# Binding a charged helix and a strand edge on an OmpA-like domain

A surface that combines arginines, aromatic rings and an open β-strand edge asks for several kinds of chemistry at once. Charges need partners, rings need cover from water, and the strand's backbone needs precisely aligned hydrogen bonds. That was the problem posed by this target, an OmpA-like domain-containing protein from Shewanella.

Target sequence: MRILAVILMLMSVKSWANCDSNNDLGGISFDKNSSYFGKAASQVLDAILDPTAPGYLRLEFAINSNEGDEQLRQYNLWLAQRRIDRVREYLGNKGFAAPVVSLIRTAATDTSRNLQLVWCEESDSAPKSLVADR

Starting minibinder: QKELNVDESEEDRQDRLTGFVPDFPNSLTVVYDENDSPSEVRRYTIREFERKYPDKLKEPSKIKRVPISDDAIRIEFPDGIKVVIELPDENPQ

In silico complex, binder last:
């Protein structure tokens, strides 16, 4: 019985885990020129502190760095990173222990100042590439 | 809309001017360039965090970067999670 059950589990390749929109945890909005977030964002973060399955947290933030002078581009990149860092600090202070992978996209045309949060569950198969994840 | 530093908080201004870079164990950042390709994987120095927040030091990151091909690395987190990142061609120096 145990040998048969182990064989059946090995033959059952699950696609239960991915980093697509099904694991979207919502977003955090920032005010212009601010790295701080408010109570509504804190409530979003408090809700994700205890993941129900193994995995990692993906944070995504987009800036448009293809226009403007170099000083503005460096500032916007710094601010994007600082916003991510404030979220990481909040989660760390609350005991969040899962890995965090942050993405800063610099070729975006949308500057909504919204940090997107996605829970990426561990797969039974080979890990998915961040570039290949749709 | 482009952001400007005129409304920047004083704490953010000081962090930017002093080069503050927090070190968060078990995390990293990938920056995608103008072609929407990953161009860097950031790590933060512990030295700058110790200077700014001496009583908040965390254990150093145990994240491994494992080259798996000329254009891909595997990021291995200490809890066993693995993430593959495709890299653009590097400019030789």
């Amino acid at each position: 019985m145990r040998i048969l059950a182990v064989i059946l589990m090995l033959m059952s390749v699950k696609s239960w885990a991915n980093c697509d929109s099904n694991n979207d945890l919502g977003g955090i909005s920032f005010d212009k020129n601010s790295s701080y977030f408010g109570k509504a964002a804190s409530q979003v973060l408090d809700a994700i502190l205890d993941p129900t399955a193994p995995g990692y947290l993906r944070l995504e933030f987009a800036i448009n760095s293809n226009e403007g002078d170099e000083q503005l581009r460096q500032y916007n990149l710094w601010l994007a990173q600082r916003r991510i860092d404030r979220v990481r600090e909040y989660l760390g202070n609350k005991g969040f222990a899962a890995p965090v992978v942050s993405l800063i996209r610099t070729a975006a045309t949308d500057t909504s100042r919204n940090l997107q949060l996605v829970w990426c569950e561990e797969s039974d198969s080979a890990p998915k590439s961040l570039v290949a994840d749709r | 809309q482009k952001e400007l530093n005129v409304d920047e908080s004083e704490e953010d201004r000081q962090d930017r001017l002093t080069g503050f870079v927090p070190d968060f164990p078990n995390s990293l950042t990938v920056v995608y360039d103008e072609n929407d390709s990953p161009s860097e994987v950031r790590r933060y120095t512990i030295r700058e965090f110790e200077r700014k927040y001496p009583d908040k030091l965390k254990e150093p990151s145990k994240i491994k970067r494992v080259p798996i091909s000329d254009d891909a690395i595997r990021i291995e987190f200490p809890d066993g999670i693995k993430v593959v990142i495709e890299l653009p061609d590097e400019n030789p120096q």

All structures and outcomes here were computed, and none was verified by measurement.

Initially, the binder's first strand paired with target residues Val100 to Thr106. Its first helix presented Glu11, Asp12 and Asp15 to a basic patch formed by target Arg82 and Arg86. Each mutant was built on the best design so far and compared with it.

## The first helix and the chain ends

Consider E3D+D15E, which lowered predicted affinity. Binder Glu3 had grazed target Leu72, while Asp15 formed salt bridges with target Arg82 and Arg86. Both replacements kept the charge and changed its reach, but the mutant could not be placed reliably, and neither could be singled out.

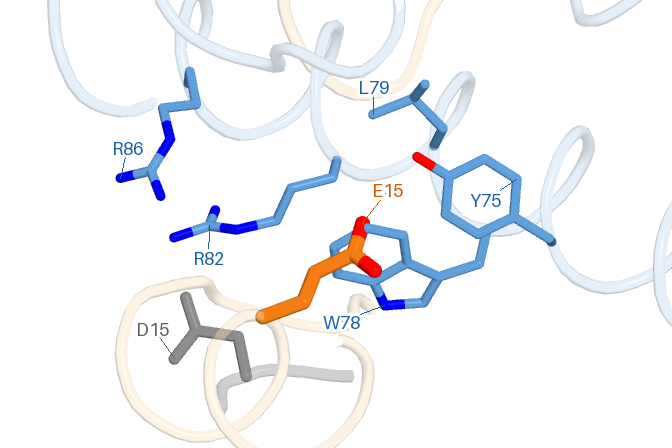
D15E overlaid on the earlier pose near target Trp78, Arg82 and Arg86, with the old side chain gray, the new one orange and target residues blue. Throughout, dashed lines are the polar contacts of just the one model drawn; a bond that most other predictions lack is treated as absent in the text.

The E3N+D89S mutant was predicted to engage the target more strongly and became the best design so far. Each replacement removed a negative charge from a loop, but neither new residue made a lasting contact that would explain the gain. The binder shifted: its Ile68 gained packing against target Tyr56 and Glu122 and a backbone hydrogen bond to Ser123, while its Phe77 left target Pro99 and Val101.

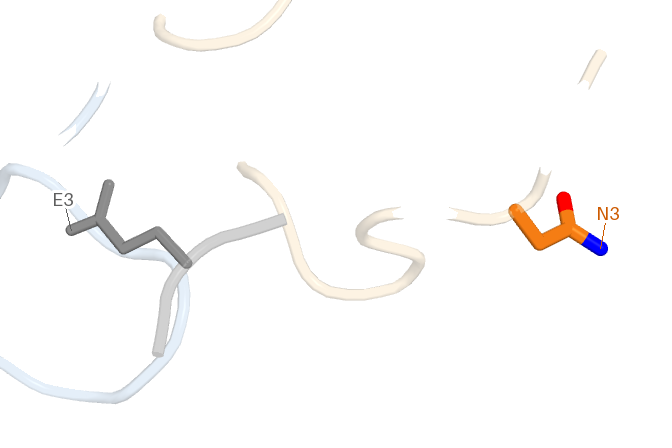
E3N, with the old binder overlaid on the new pose and no target residue near enough to draw.

## The second strand and outlying positions

For E59D+I68V, the computed effect on binding was unfavorable. Binder position 59 stayed off the interface. The pose moved, Val68 kept none of the isoleucine's contacts, and binder Arg74 lost its salt bridge to target Glu122. Either replacement could have prompted the movement.

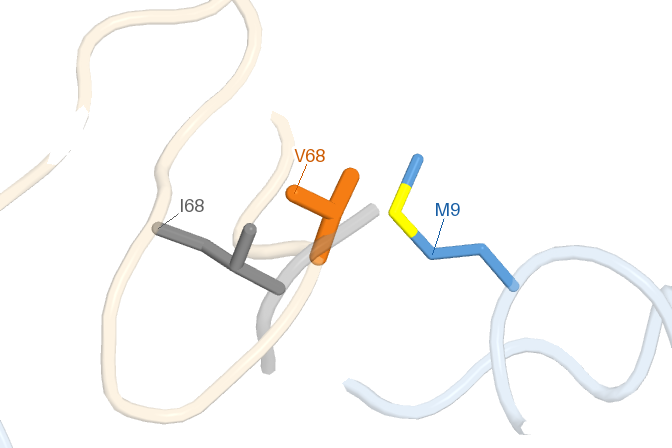
I68V near target Met9, with the old binder overlaid on the new pose.

In silico, E8S+S89R+E90K lowered affinity sharply. Of these binder loop residues, only Glu8 had even brushed the target, at Asn33, Tyr75 and Trp78. No dependable pose emerged, though a more positive binder might suit an arginine-rich site poorly.

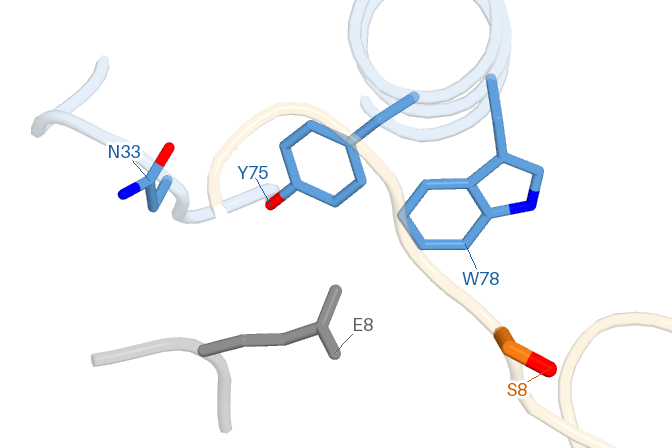
E8S overlaid on the earlier pose beside target Asn33, Tyr75 and Trp78.

The prediction for R47A+I68V+P92S placed it below the best design so far. Of the binder residues replaced, only Ile68 had held the target steadily. With the mutant's placement uncertain, the contacts could not explain the loss.

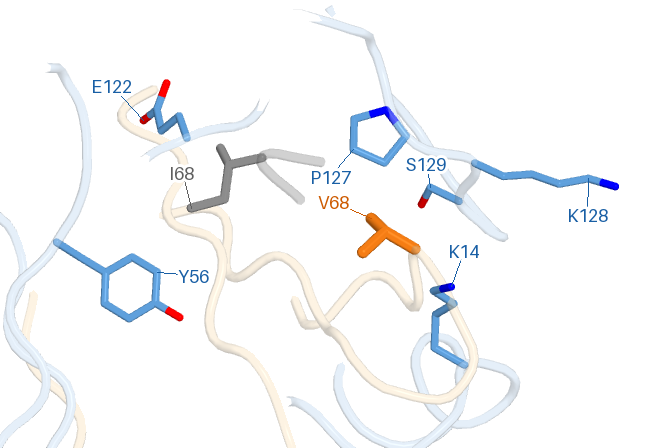
I68V overlaid on the earlier pose near target Tyr56, Glu122 and Pro127.

The modelled effect of R47A+E59D on binding was strongly detrimental, and no reliable pose was found. Neither Arg47, in the binder's second helix, nor its loop residue Glu59 had a steady target partner, so any effect was probably indirect.

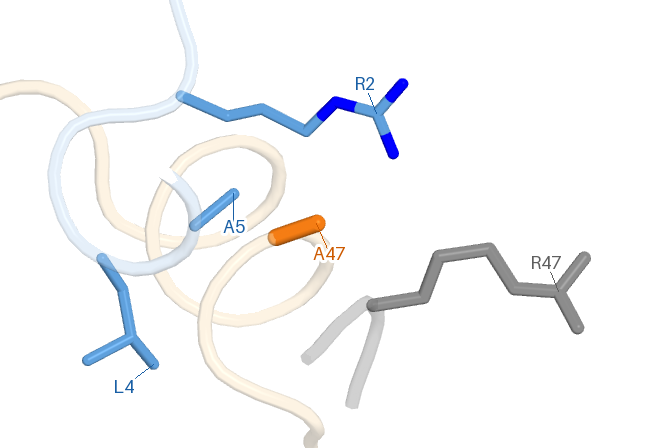
R47A overlaid on the earlier pose near target Arg2, Leu4 and Ala5.

With V41I+E59D+P92S, predicted affinity fell steeply. Again, the replaced residues lacked lasting contacts and the new pose was uncertain. Every mutant containing E59D fared worse, which cast suspicion on the shorter acid, although it was never tested alone.

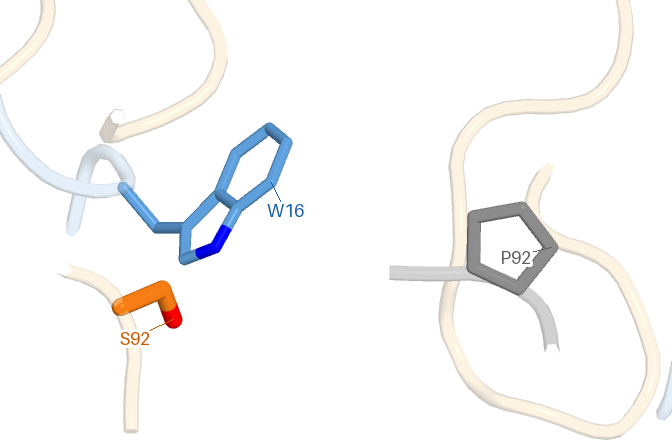
P92S overlaid on the earlier pose near target Trp16.

## Along the target's helix

The L4A+D12N+P88S mutant was predicted to bind far less strongly. Binder Leu4 had rested against target Gln71, and Asp12 had hydrogen-bonded to target Ser35, packed against Trp78 and paired with Arg86. Neutral asparagine cannot form that salt bridge, and alanine offers less packing surface. Both were plausible costs, with no trustworthy pose to confirm them.

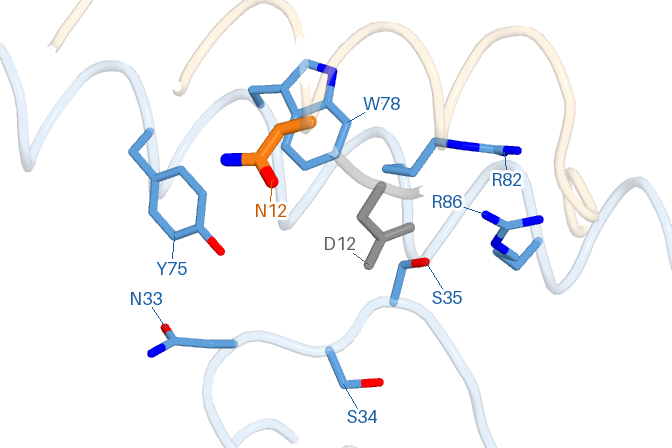
D12N overlaid on the earlier pose among target Ser35, Trp78, Arg82 and Arg86.

For F24D+R65K, the computed effect was highly unfavorable. Binder Phe24 had lain across target Asp85, Arg88 and Glu89, whereas Arg65 only skimmed target Val131. The mutant had no convincing pose, perhaps because a broad ring had given way to a small acid beside acidic neighbors.

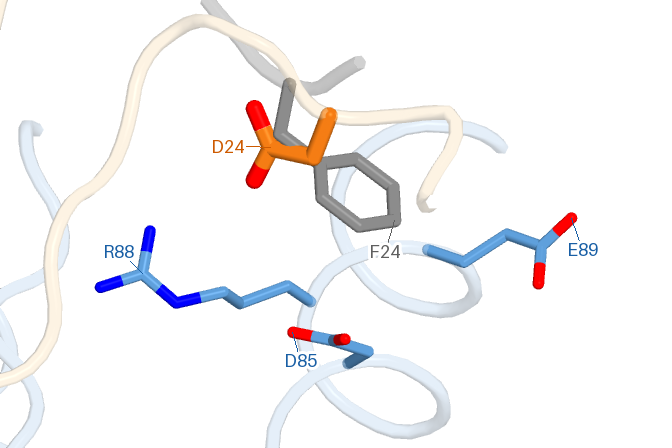
F24D beside target Asp85, Arg88 and Glu89.

## The sheet and its flanking loops

In silico, Y44K+I68V+P92S raised affinity greatly, and all three replacements were carried forward. Binder Val68 preserved the contacts with target Tyr56, Glu122 and Ser123, and Ser92 newly touched target Val13. Elsewhere, binder Val6 settled against target Asn33 and Tyr75, although backbone bonds to target Val100 were lost.

I68V and P92S had lost ground alongside R47A, suggesting that gaining Lys44 or keeping Arg47 mattered. Binder position 44 had no steady contact just before or after this change, so the mechanism remained unclear.

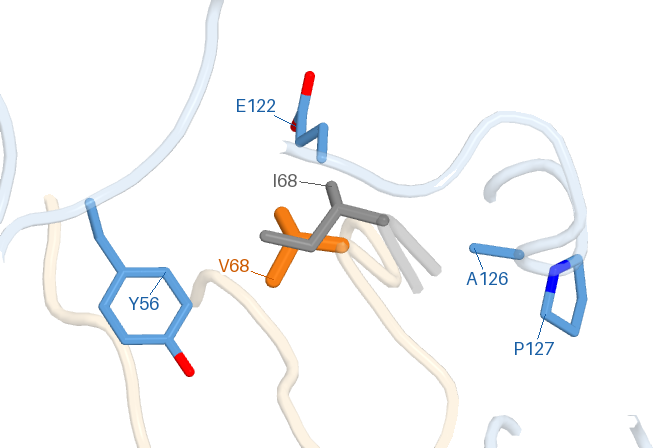
I68V beside target Tyr56, Glu122, Ala126 and Pro127.

The prediction for E34Q+L57W placed it about level with the best design so far, and it was not kept. Binder Gln34 retained the backbone bond to target Thr106 and hydrogen-bonded to Arg105, while Trp57 reached target Ile3. Losses elsewhere, including binder Glu11's hydrogen bond to target Tyr36, may have offset these gains.

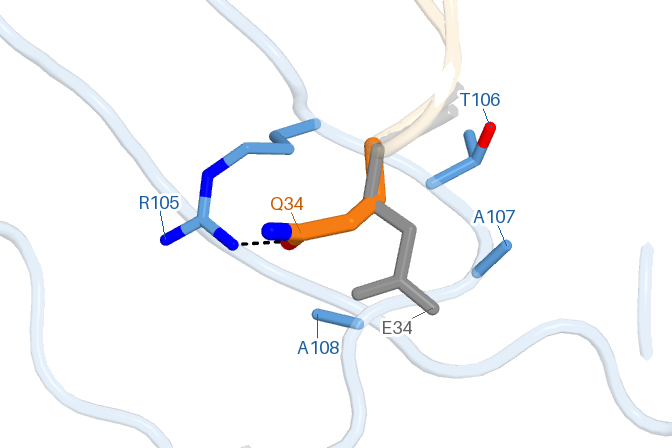
E34Q beside target Arg105, Thr106, Ala107 and Ala108.

The modelled effect of E8W+S92L was detrimental. Binder Trp8 packed against target Asn33 and Tyr75 and hydrogen-bonded to the latter. However, binder Val6 lost its hold on that tyrosine, and Leu92 let go of target Val13. The large ring may have competed for a surface already in use.

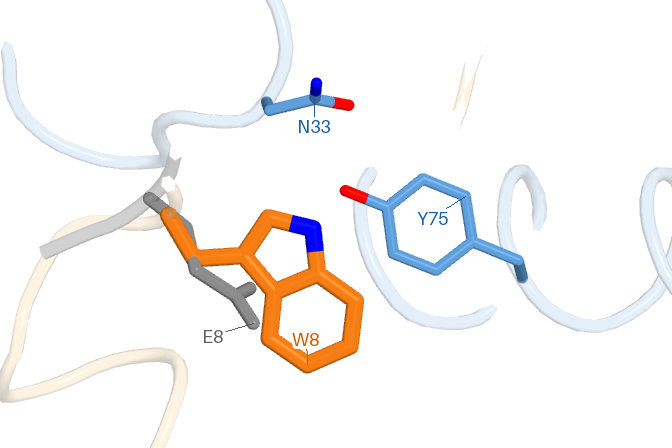
E8W beside target Asn33 and Tyr75.

Consider E34R+L57T+P67E, which greatly lowered predicted affinity. Binder Arg34 kept the backbone bond to target Thr106 but lost the hydrogen bond to Ala108, and put a positive charge beside target Arg105. The pose shifted, taking binder Leu4 and Val6 off target Tyr75. Repulsion was a plausible cause, though the other replacements could have acted through the fold.

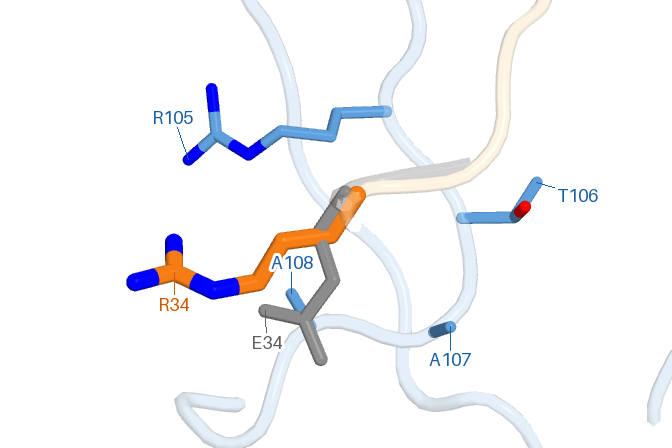
E34R beside target Arg105, Thr106, Ala107 and Ala108.

## Around the arginine patch

The E11D+I75S mutant engaged the target far less strongly in the model, and its pose moved. The binder's shorter Asp11 still met target Tyr36 but no longer formed a salt bridge with Arg86. Binder position 75 lay off the interface, where swapping isoleucine for serine might have loosened internal packing.

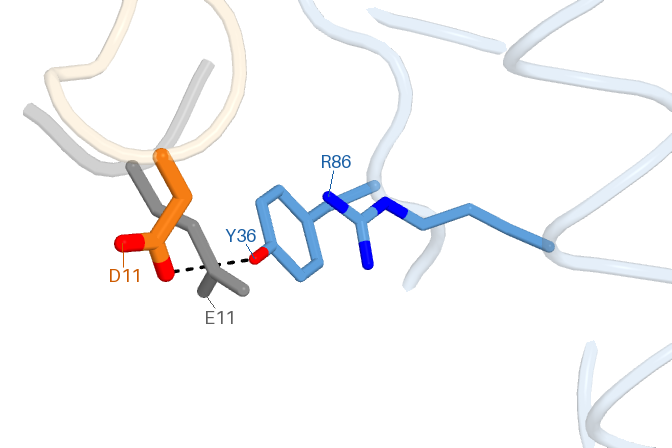
E11D beside target Tyr36 and Arg86.

For F24Y+R65K+D71N, the computed effect was roughly neutral, so nothing was carried forward. Binder Tyr24 kept the ring's packing and added a hydrogen bond to the backbone of target Asp85. Meanwhile, binder Lys65 lost target Ile7, and Asn71 only grazed target Trp16. Tolerance of R65K here pointed to F24D as the likelier cause of the earlier loss.

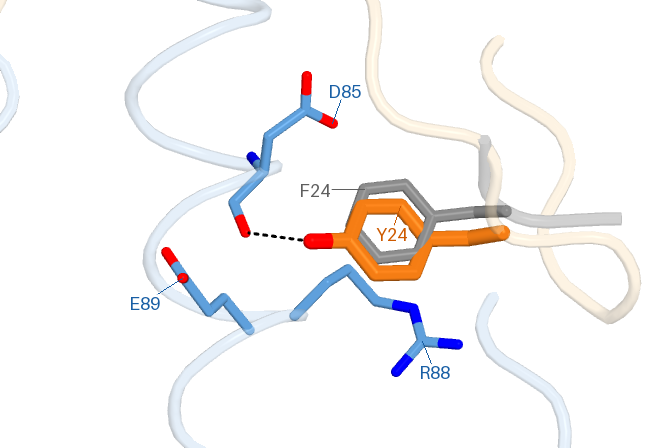
F24Y beside target Asp85, Arg88 and Glu89.

In silico, D15T+D70E+S92D left affinity about unchanged and was not adopted. Binder Thr15 traded salt bridges for packing against target Trp78 and Arg82, Glu70 reached target Pro127, and Asp92 lost target Val13. In the shifted pose, binder Glu11 paired with target Arg82, possibly compensating for the missing acid.

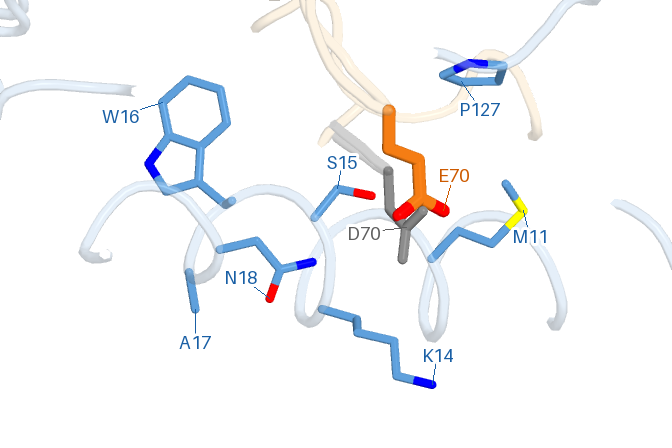
D70E near target Lys14, Ser15, Trp16, Ala17 and Pro127.

The prediction for D15E+L28H+I63V placed it about level with the best design so far, which stayed in place. Binder Glu15 maintained the salt bridges to target Arg82 and Arg86, His28 kept the backbone bond to target Ser102, and binder position 63 remained out of contact. The longer acid evidently could be accommodated, at least in this background.

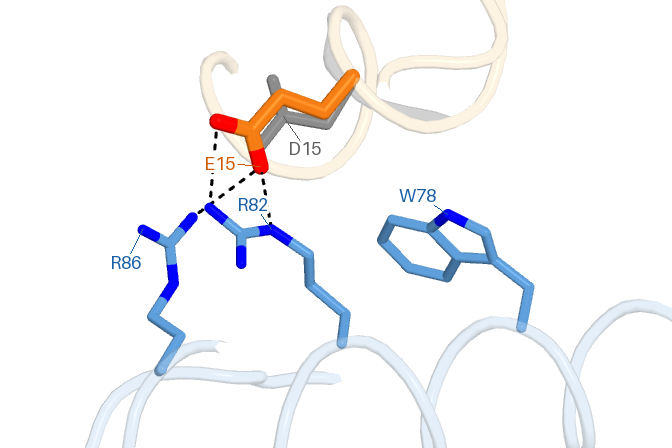
D15E beside target Trp78, Arg82 and Arg86.

## The whole interface

The best design overall carried E3N+Y44K+I68V+D89S+P92S and was predicted to bind far better than the start, with a confidently modelled interface.

Final sequence: QKNLNVDESEEDRQDRLTGFVPDFPNSLTVVYDENDSPSEVRRKTIREFERKYPDKLKEPSKIKRVPVSDDAIRIEFPDGIKVVIELPSENSQ

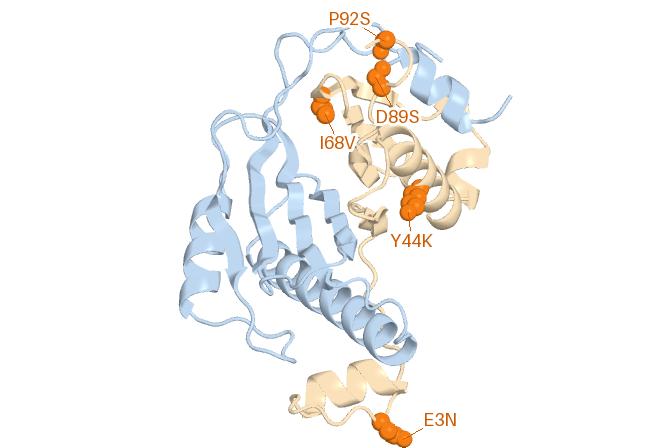
The final complex, with the target pale blue, the binder pale orange and side chains that differ from the start shown as orange spheres.

The predictions favor a binder whose residues 28 to 34 pair through their backbone with target Ser102, Ile104 and Thr106, and whose Glu11 and Asp12 face target Arg86. Binder position 15 appeared more forgiving, accepting glutamate or threonine in some combinations. They also favor an aromatic ring at binder position 24, aliphatic side chains at 4 and 6 against target Tyr75, and valine or isoleucine at 68 against target Tyr56.

Because replacements always came in groups, the warnings are inferences. In the binder, the predictions argue against shortening Glu11 or Glu59, neutralizing Asp12, removing Arg47, or placing an acid at 24 or a positive charge at 34.